A phenylalanine juts from a helix of the target, a Uma2 family endonuclease from Cyanophyceae, with charged residues nearby and a hydrophobic strand alongside. The binder is a 115-residue nanobody that lies across this surface. All structures and outcomes here are computed predictions, not measurements.

Target sequence: MVNTAIQRLTFEEYLTYDDGTDHHYELVDGCPVLMNPPTIEHFLITKFLEQGLDAEIRRLSLPWLTFREAGVRTGFSKSRLTDLCIVTKEQAKELLGQSAVFQTAPLLIVEVVSPDSIKSLSEKPQWTKLKSRLRKFSDRL

Starting nanobody: QVQLQESGGGLVQAGGSLRLSCAVSGIIVSFINMYWYRQAPGKQRELVAIILTNGDTLYADSAKGRFTISRDNTKNTVYLQMDNLKPEDTAVYYCNAGFSKRAYWGQGTQVTVSS

Here is the predicted structure of the unmutated complex.
Amino acid sequence: MVNTAIQRLTFEEYLTYDDGTDHHYELVDGCPVLMNPPTIEHFLITKFLEQGLDAEIRRLSLPWLTFREAGVRTGFSKSRLTDLCIVTKEQAKELLGQSAVFQTAPLLIVEVVSPDSIKSLSEKPQWTKLKSRLRKFSDRL
Amino acid sequence: QVQLQESGGGLVQAGGSLRLSCAVSGIIVSFINMYWYRQAPGKQRELVAIILTNGDTLYADSAKGRFTISRDNTKNTVYLQMDNLKPEDTAVYYCNAGFSKRAYWGQGTQVTVSS
Repeated sequence: MVNTAIQRLTFEEYLTYDDGTDHHYELVDGCPVLMNPPTIEHFLITKFLEQGLDAEIRRLSLPWLTFREAGVRTGFSKSRLTDLCIVTKEQAKELLGQSAVFQTAPLLIVEVVSPDSIKSLSEKPQWTKLKSRLRKFSDRL
Repeated sequence: QVQLQESGGGLVQAGGSLRLSCAVSGIIVSFINMYWYRQAPGKQRELVAIILTNGDTLYADSAKGRFTISRDNTKNTVYLQMDNLKPEDTAVYYCNAGFSKRAYWGQGTQVTVSS
């Protein structure tokens, strides 16, 4: 008999996974992986970026929303927690009636790794304009 | 620890109104996206309304125009105002603080709408 202390979760099981704690998990090849809580500096940087992104989205009248700490499905049995992402209003509506984990790629994913840097992923042309504005905010810190 | 406590459910006639409350401790409600879900008997739990950190809101089509999500930062409480209720709105309603903890549910509050 193979003793497996941790069984793999389907994505659907992950969406309802609850071990009775306040811990946050990613799904890596079916395994829930514990995420470290953010530091106060990380939280404040993320908040600053969110406010800047919201301001630019509003200024450009784009039908986009920012989501803090959203889950994003990246494979059949894979889900990542993002620091911040930008989605369309239509993608956000797809969450309605189900869990708050995006099953399609966001327009932009932002990962905060240091006070003066941003990692992002985007396949949309408007992302370049927002990224340039983010660089300007980061430079002013 | 983050804790969520729903209240304000009950029995109401169709066309009536209820205001649900979600008292939150352990996190400031304006710092995180907040969600209302509902689950009718024999159905999957569905996301009904979202309030984002910046105050923007989103609603399921079934709730749009009738439900309003809001928050009171002084009381650290999120609300769901439900107007023009229909029998189809009968469900247990849950609030959720929203990232990977969407699977963390309180007891919920029962809403029953009679015809």

Residues are numbered sequentially along each chain, not by an antibody scheme, and every edit is to the binder.

## Round 1

What follows from N54S in CDR2 and G98K in CDR3?

The pair is predicted to be strongly beneficial and is carried forward. Ser54 trades a hydrogen bond to target Asp54 for a backbone hydrogen bond with target Arg58. Lys98 reaches target His24, where glycine made no steady contact. The pose also shifts, bringing binder Tyr35 against target Phe67, so neither edit can be credited alone.

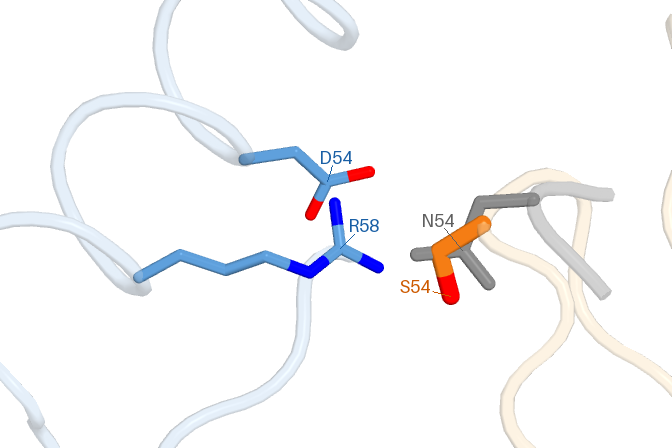
N54S beside target Asp54 and Arg58, with the old side chain gray, the new one orange and target residues blue. Throughout, dashed lines are the polar contacts of just the one model drawn; the text goes by what most predictions agree on, which may be fewer bonds.

## Round 2

How does S100L in CDR3 fare?

It is predicted to be beneficial and joins the best design so far. Like serine, leucine touches target Pro38 and keeps a backbone hydrogen bond to Glu69, but it also reaches the target's helical phenylalanine, Phe43. Covering that ring with a nonpolar side chain probably explains the gain.

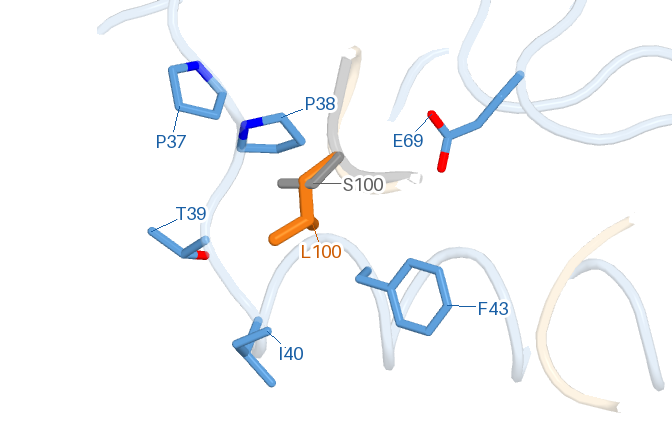
S100L among target Pro38, Ile40, Phe43 and Glu69.

## Round 3

What happens with I50V in CDR2 and L100Y?

The predicted effect is strongly deleterious. Val50, one carbon shorter, loses target Phe67 and only grazes Leu96. Tyr100 adds target Pro37 and Ile40 to its neighbours but gives up the backbone hydrogen bond to Glu69. Either loss could matter.

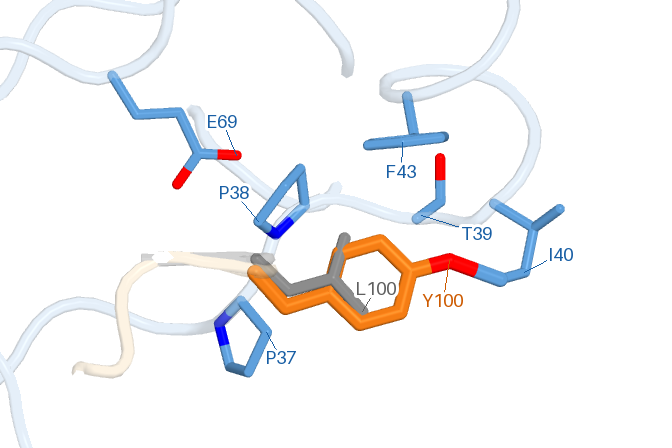
L100Y near target Pro37, Pro38, Ile40, Phe43 and Glu69.

## Round 4

Where do Y59F in CDR2 and K101I in CDR3 lead?

Together they are predicted to be deleterious. Position 59 only brushes target Leu96 with either ring. Ile101 gains nonpolar contacts but cannot reproduce lysine's salt bridge with target Asp83 or its hydrogen bond to the Leu81 backbone, which makes it the likelier cause.

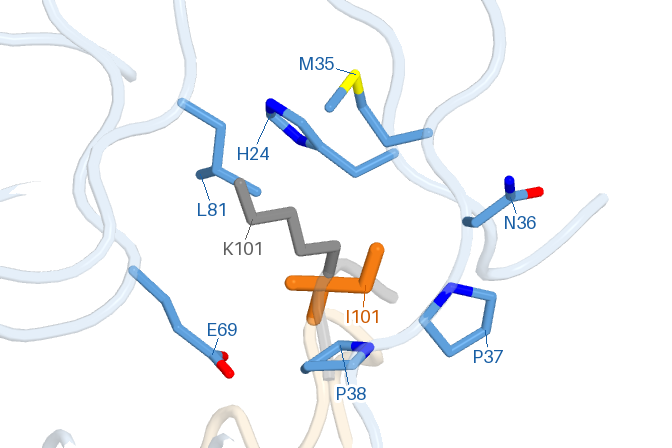
K101I among target Met35, Pro37, Pro38, Glu69 and Leu81.

## Round 5

What does F99S do in CDR3?

This single edit is predicted to be strongly deleterious. The binder's Phe99 rests against target Phe43, whereas serine hardly reaches it. A small polar group presumably leaves that hydrophobic surface poorly covered.

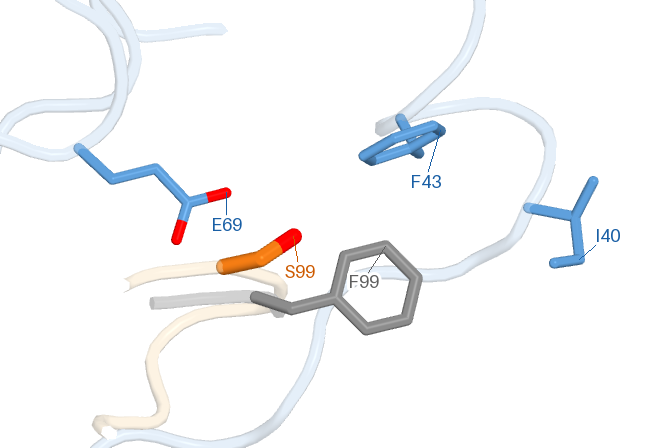
F99S near target Ile40, Phe43 and Glu69.

## Round 6

What comes of L52P and L58V in CDR2, with F99Y and R102Y in CDR3?

The set is predicted to be strongly deleterious. The pose shifts, with Pro52 losing target Leu65, Val58 losing Ala92 and Leu96, and Tyr99 leaving Phe43 for Glu69. Tyr102 hydrogen-bonds to target His24 instead of the Met35 backbone. Several hydrophobic contacts go at once, and no single edit can be blamed.

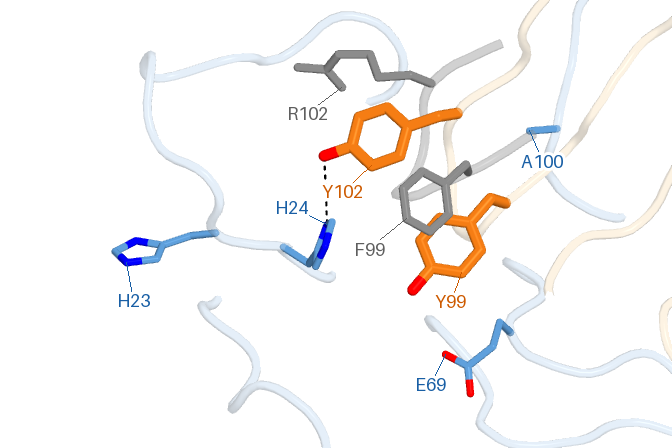
R102Y and F99Y near target His23, His24 and Glu69, with the old binder laid onto the new pose.

## Round 7

How does F31D in CDR1 compare?

It is predicted to be neutral and is not kept. Aspartate still touches target Phe43 and Lys47 and adds a salt bridge with that lysine, while binder Ile32 slips off Phe43. The charge pair may simply offset lost hydrophobic contact.

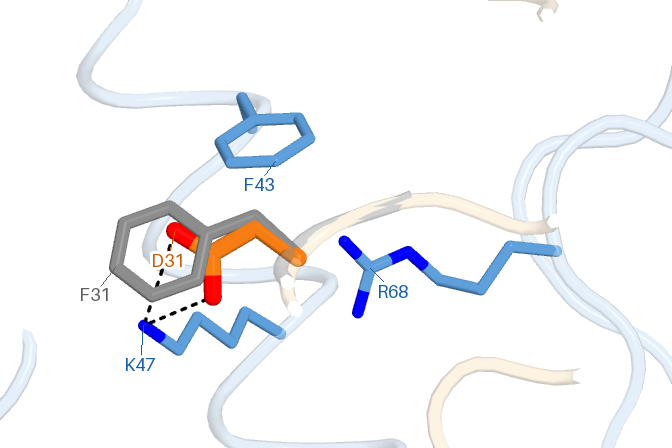
F31D beside target Phe43, Lys47 and Arg68.

## Round 8

What about F31R, L52I, R102L and A103V, spread over all three CDRs?

They are predicted to be strongly deleterious. No reliable pose emerges, so the new contacts are unknown. Arg31 would put a positive charge near target Lys47, and Leu102 could not make arginine's side-chain hydrogen bonds, but these are only possible causes.

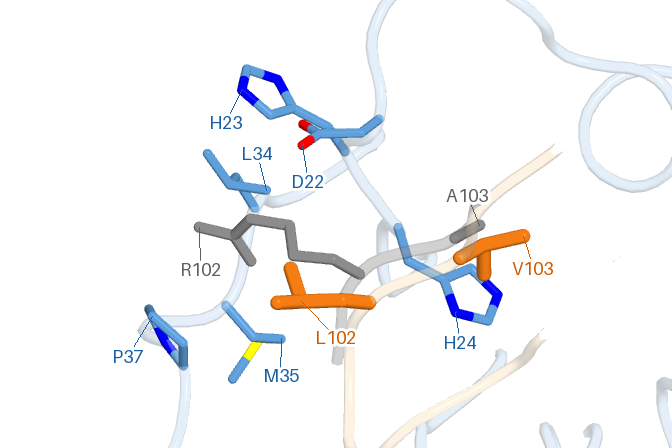
R102L and A103V, laid onto the earlier pose near target Asp22, His23, His24 and Met35.

## Round 9

What results from pairing I50V with F99L?

The prediction is a deleterious change. Val50 again loses target Phe67 and most of its contact with Leu96, while Leu99 still meets Phe43. The shortened side chain at 50 is a plausible cause, though leucine may also be an imperfect substitute for the ring.

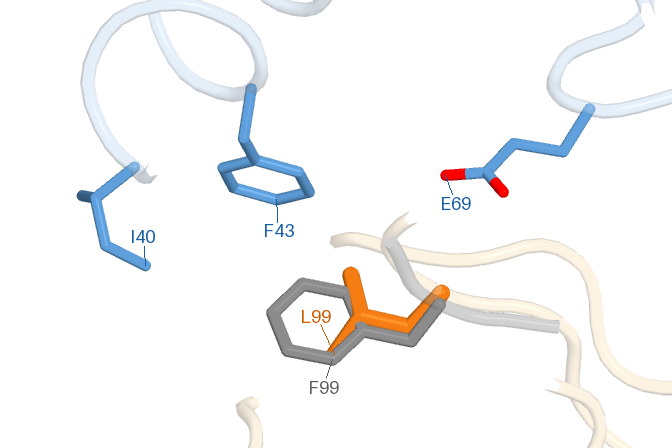
F99L near target Ile40, Phe43 and Glu69.

## Round 10

How do F31D and N33D in CDR1 fare alongside Y59M and the CDR3 edit A103P?

This combination is predicted to be beneficial, and all four edits are carried forward. Asp31 pairs with target Lys47. Asp33 keeps asparagine's hydrogen bond to the target Arg68 backbone and now lies against that positive residue, though also near the negative Glu50. Met59 stays marginal, and Pro103 loses alanine's contacts with target Asp22 and His24.

Elsewhere, binder Tyr37 gains a hydrogen bond to the target Ala100 backbone. F31D alone was neutral, so the gain seems to need at least one of its companions.

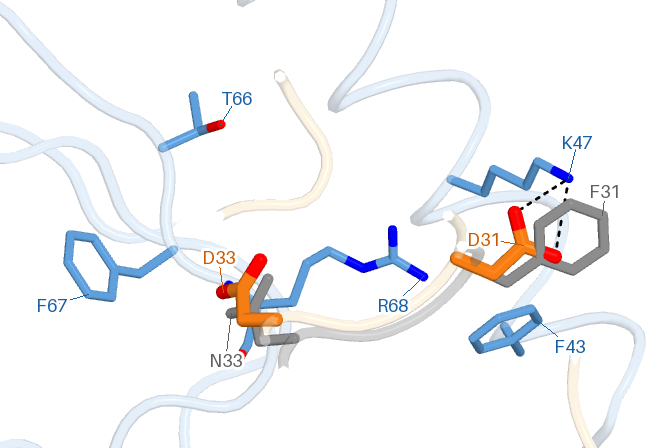
F31D and N33D beside target Phe43, Lys47, Phe67 and Arg68.

## Round 11

What is the effect of K101T?

On its own, it is predicted to be strongly deleterious. Threonine keeps the backbone hydrogen bond to target Glu69 but loses the Asp83 salt bridge and the bond to the Leu81 backbone. As round 4 suggested, lysine's long reach and charged tip appear to matter.

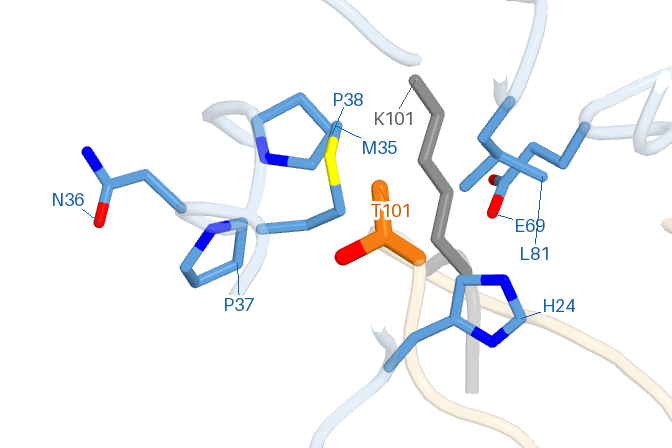
K101T near target Pro38, Glu69 and Leu81.

## Round 12

What happens when T53I and L58V in CDR2 accompany F99T and L100E?

The outcome is predicted to be strongly deleterious, and the complex cannot be modelled with confidence. Isoleucine lacks the hydroxyl that Thr53 offers target Glu50, and both hydrophobic CDR3 partners of target Phe43 become polar. Any of these changes might contribute.

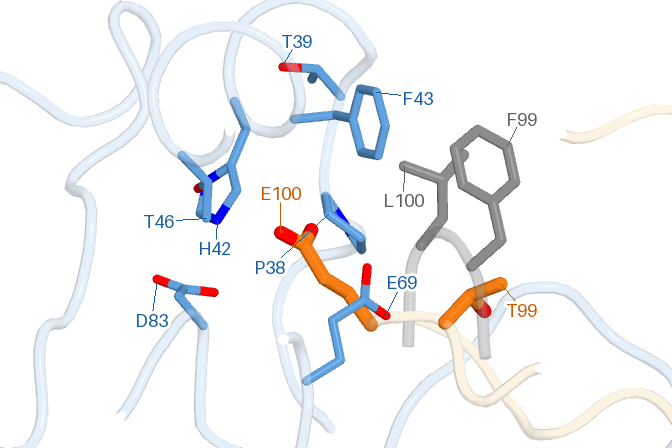
L100E and F99T, laid onto the earlier pose near target Pro38, Phe43 and Glu69.

## Round 13

How do D33N, I50V, S54A and F99L perform together?

A strongly deleterious effect is predicted. Asn33 keeps the hydrogen bond to the target Arg68 backbone but no longer rests against that residue, and Val50 loses steady contact altogether. Ala54 remains peripheral, and Leu99 still touches target Phe43. The losses at 33 and 50 are the most visible suspects.

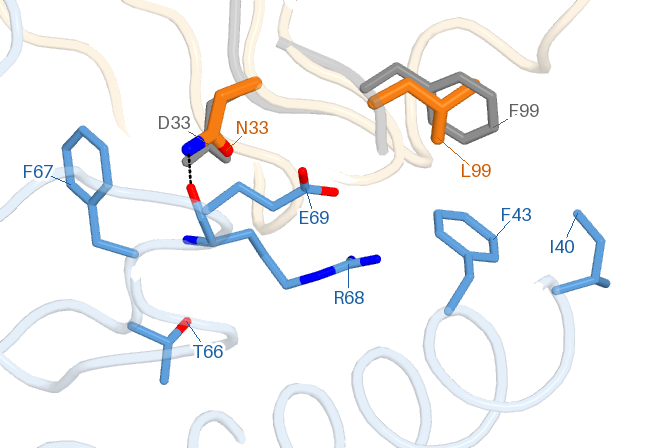
D33N and F99L near target Phe43, Phe67, Arg68 and Glu69.

## Round 14

What does I27V do in CDR1?

It is predicted to be neutral, and isoleucine stays. Valine loses the contact with target Phe43 at no evident cost, perhaps because binder Phe99 and Leu100 already cover that ring.

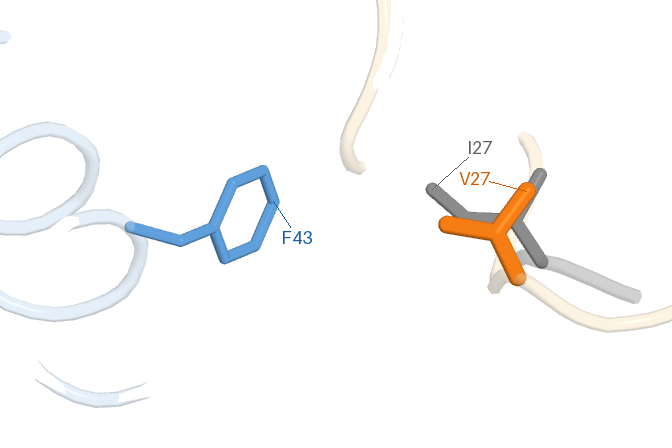
I27V beside target Phe43.

## Round 15

What follows from T53K with R102Q?

The pair is predicted to be deleterious. Lys53 replaces threonine's hydrogen bond to target Glu50 with a salt bridge and bonds to the Thr66 backbone, but it also brings positive charge close to Arg68. Position 102 makes only glancing contact before and after. Repulsion at 53 may therefore outweigh the new bonds.

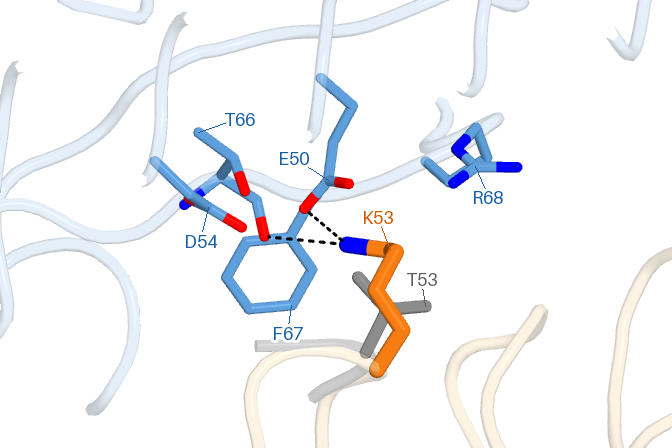
T53K among target Glu50, Asp54, Thr66 and Arg68.

## Round 16

How does the charge reversal R102E fare?

The predicted result is neutral, and arginine is retained. Arg102 only skims target His24 and Glu69, and glutamate only skims Glu69. This tolerance further points to T53K as the cause in round 15.

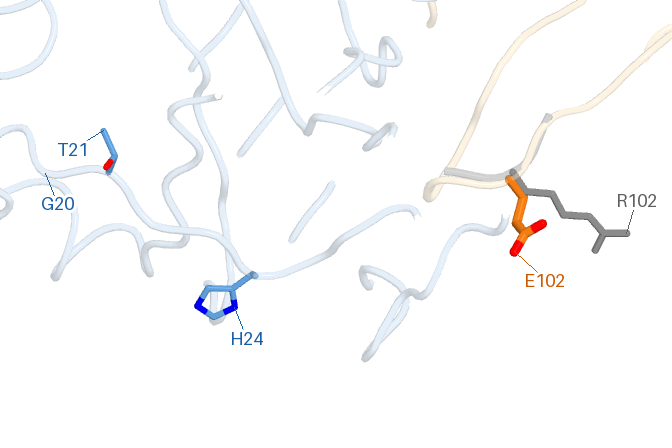
R102E near target Gly20, Thr21 and His24.

## Round 17

What comes of T53I, F99W, L100F and K101T?

These edits are predicted to be strongly deleterious. Without a trustworthy pose, the fit of the larger rings at 99 and 100 cannot be judged. K101T was costly by itself and may account for much of the decline.

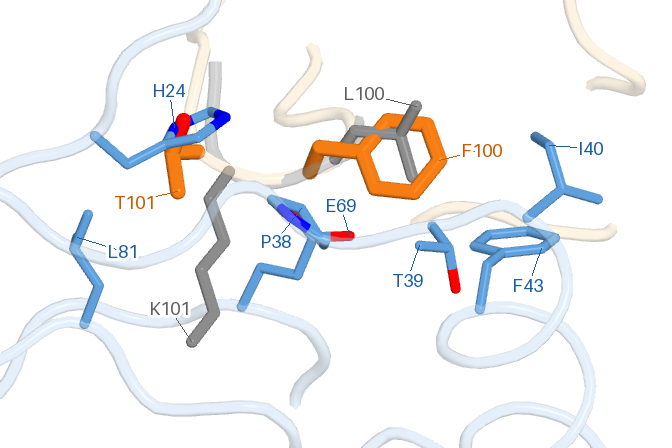
K101T and L100F, laid onto the earlier pose near target Pro38, Phe43, Glu69 and Leu81.

## Round 18

Where do I50M, T53N, F99I and K101L lead?

They are predicted to be strongly deleterious. Met50 keeps target Phe67 and Leu96 and adds Leu95, while Asn53 keeps the Glu50 hydrogen bond but leaves Arg68. Ile99 loses target Phe43, and Leu101 loses the Asp83 salt bridge. Those last two losses echo rounds 5 and 11 and probably dominate.

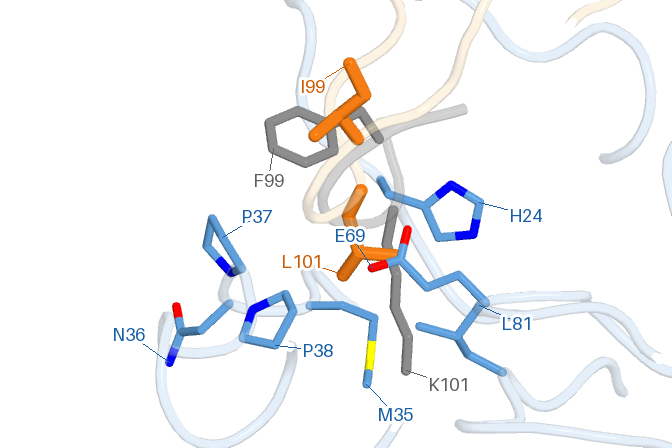
K101L and F99I near target His24, Pro38, Glu69 and Leu81.

## The resulting design

The best design overall comes from round 10 and carries F31D, N33D, N54S, Y59M, G98K, S100L and A103P. Its interface is modelled with confidence, and it is predicted to be a large improvement on the start.

Final nanobody: QVQLQESGGGLVQAGGSLRLSCAVSGIIVSDIDMYWYRQAPGKQRELVAIILTSGDTLMADSAKGRFTISRDNTKNTVYLQMDNLKPEDTAVYYCNAKFLKRPYWGQGTQVTVSS

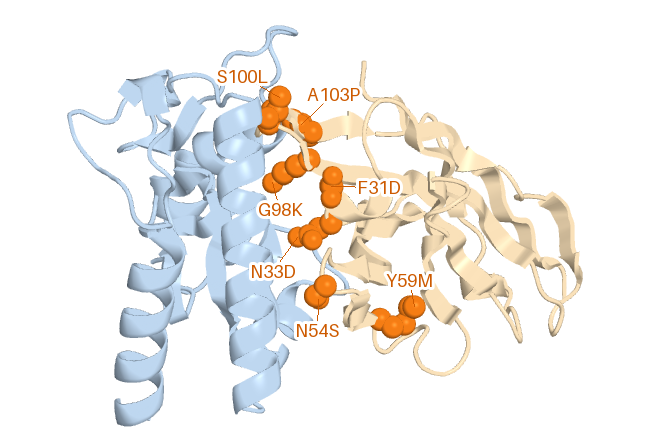
The final complex, with the target pale blue, the binder pale orange and side chains that differ from the start as orange spheres.

## What this target wants

The predictions favor hydrophobic cover for target Phe43 from binder Phe99 and Leu100, next to a Lys101 that reaches target Asp83 and the Leu81 backbone. Single edits support all three positions.

Evidence elsewhere comes from contacts and combined edits. Binder Leu47, Ile50, Leu52 and Leu58 supply aliphatic side chains for the patch formed by target Leu65, Phe67, Leu95 and Leu96. Small, polar Thr53 suits the space between target Glu50 and Arg68. Aspartates at binder 31 and 33 complement target Lys47 and Arg68, although phenylalanine did about as well at 31.

The predictions argue against small polar residues at binder 99 and uncharged ones at 101, and less directly against valine at 50 and lysine at 53. Positions 27 and 102 appear more tolerant. An added contact or salt bridge does not by itself guarantee better predicted binding.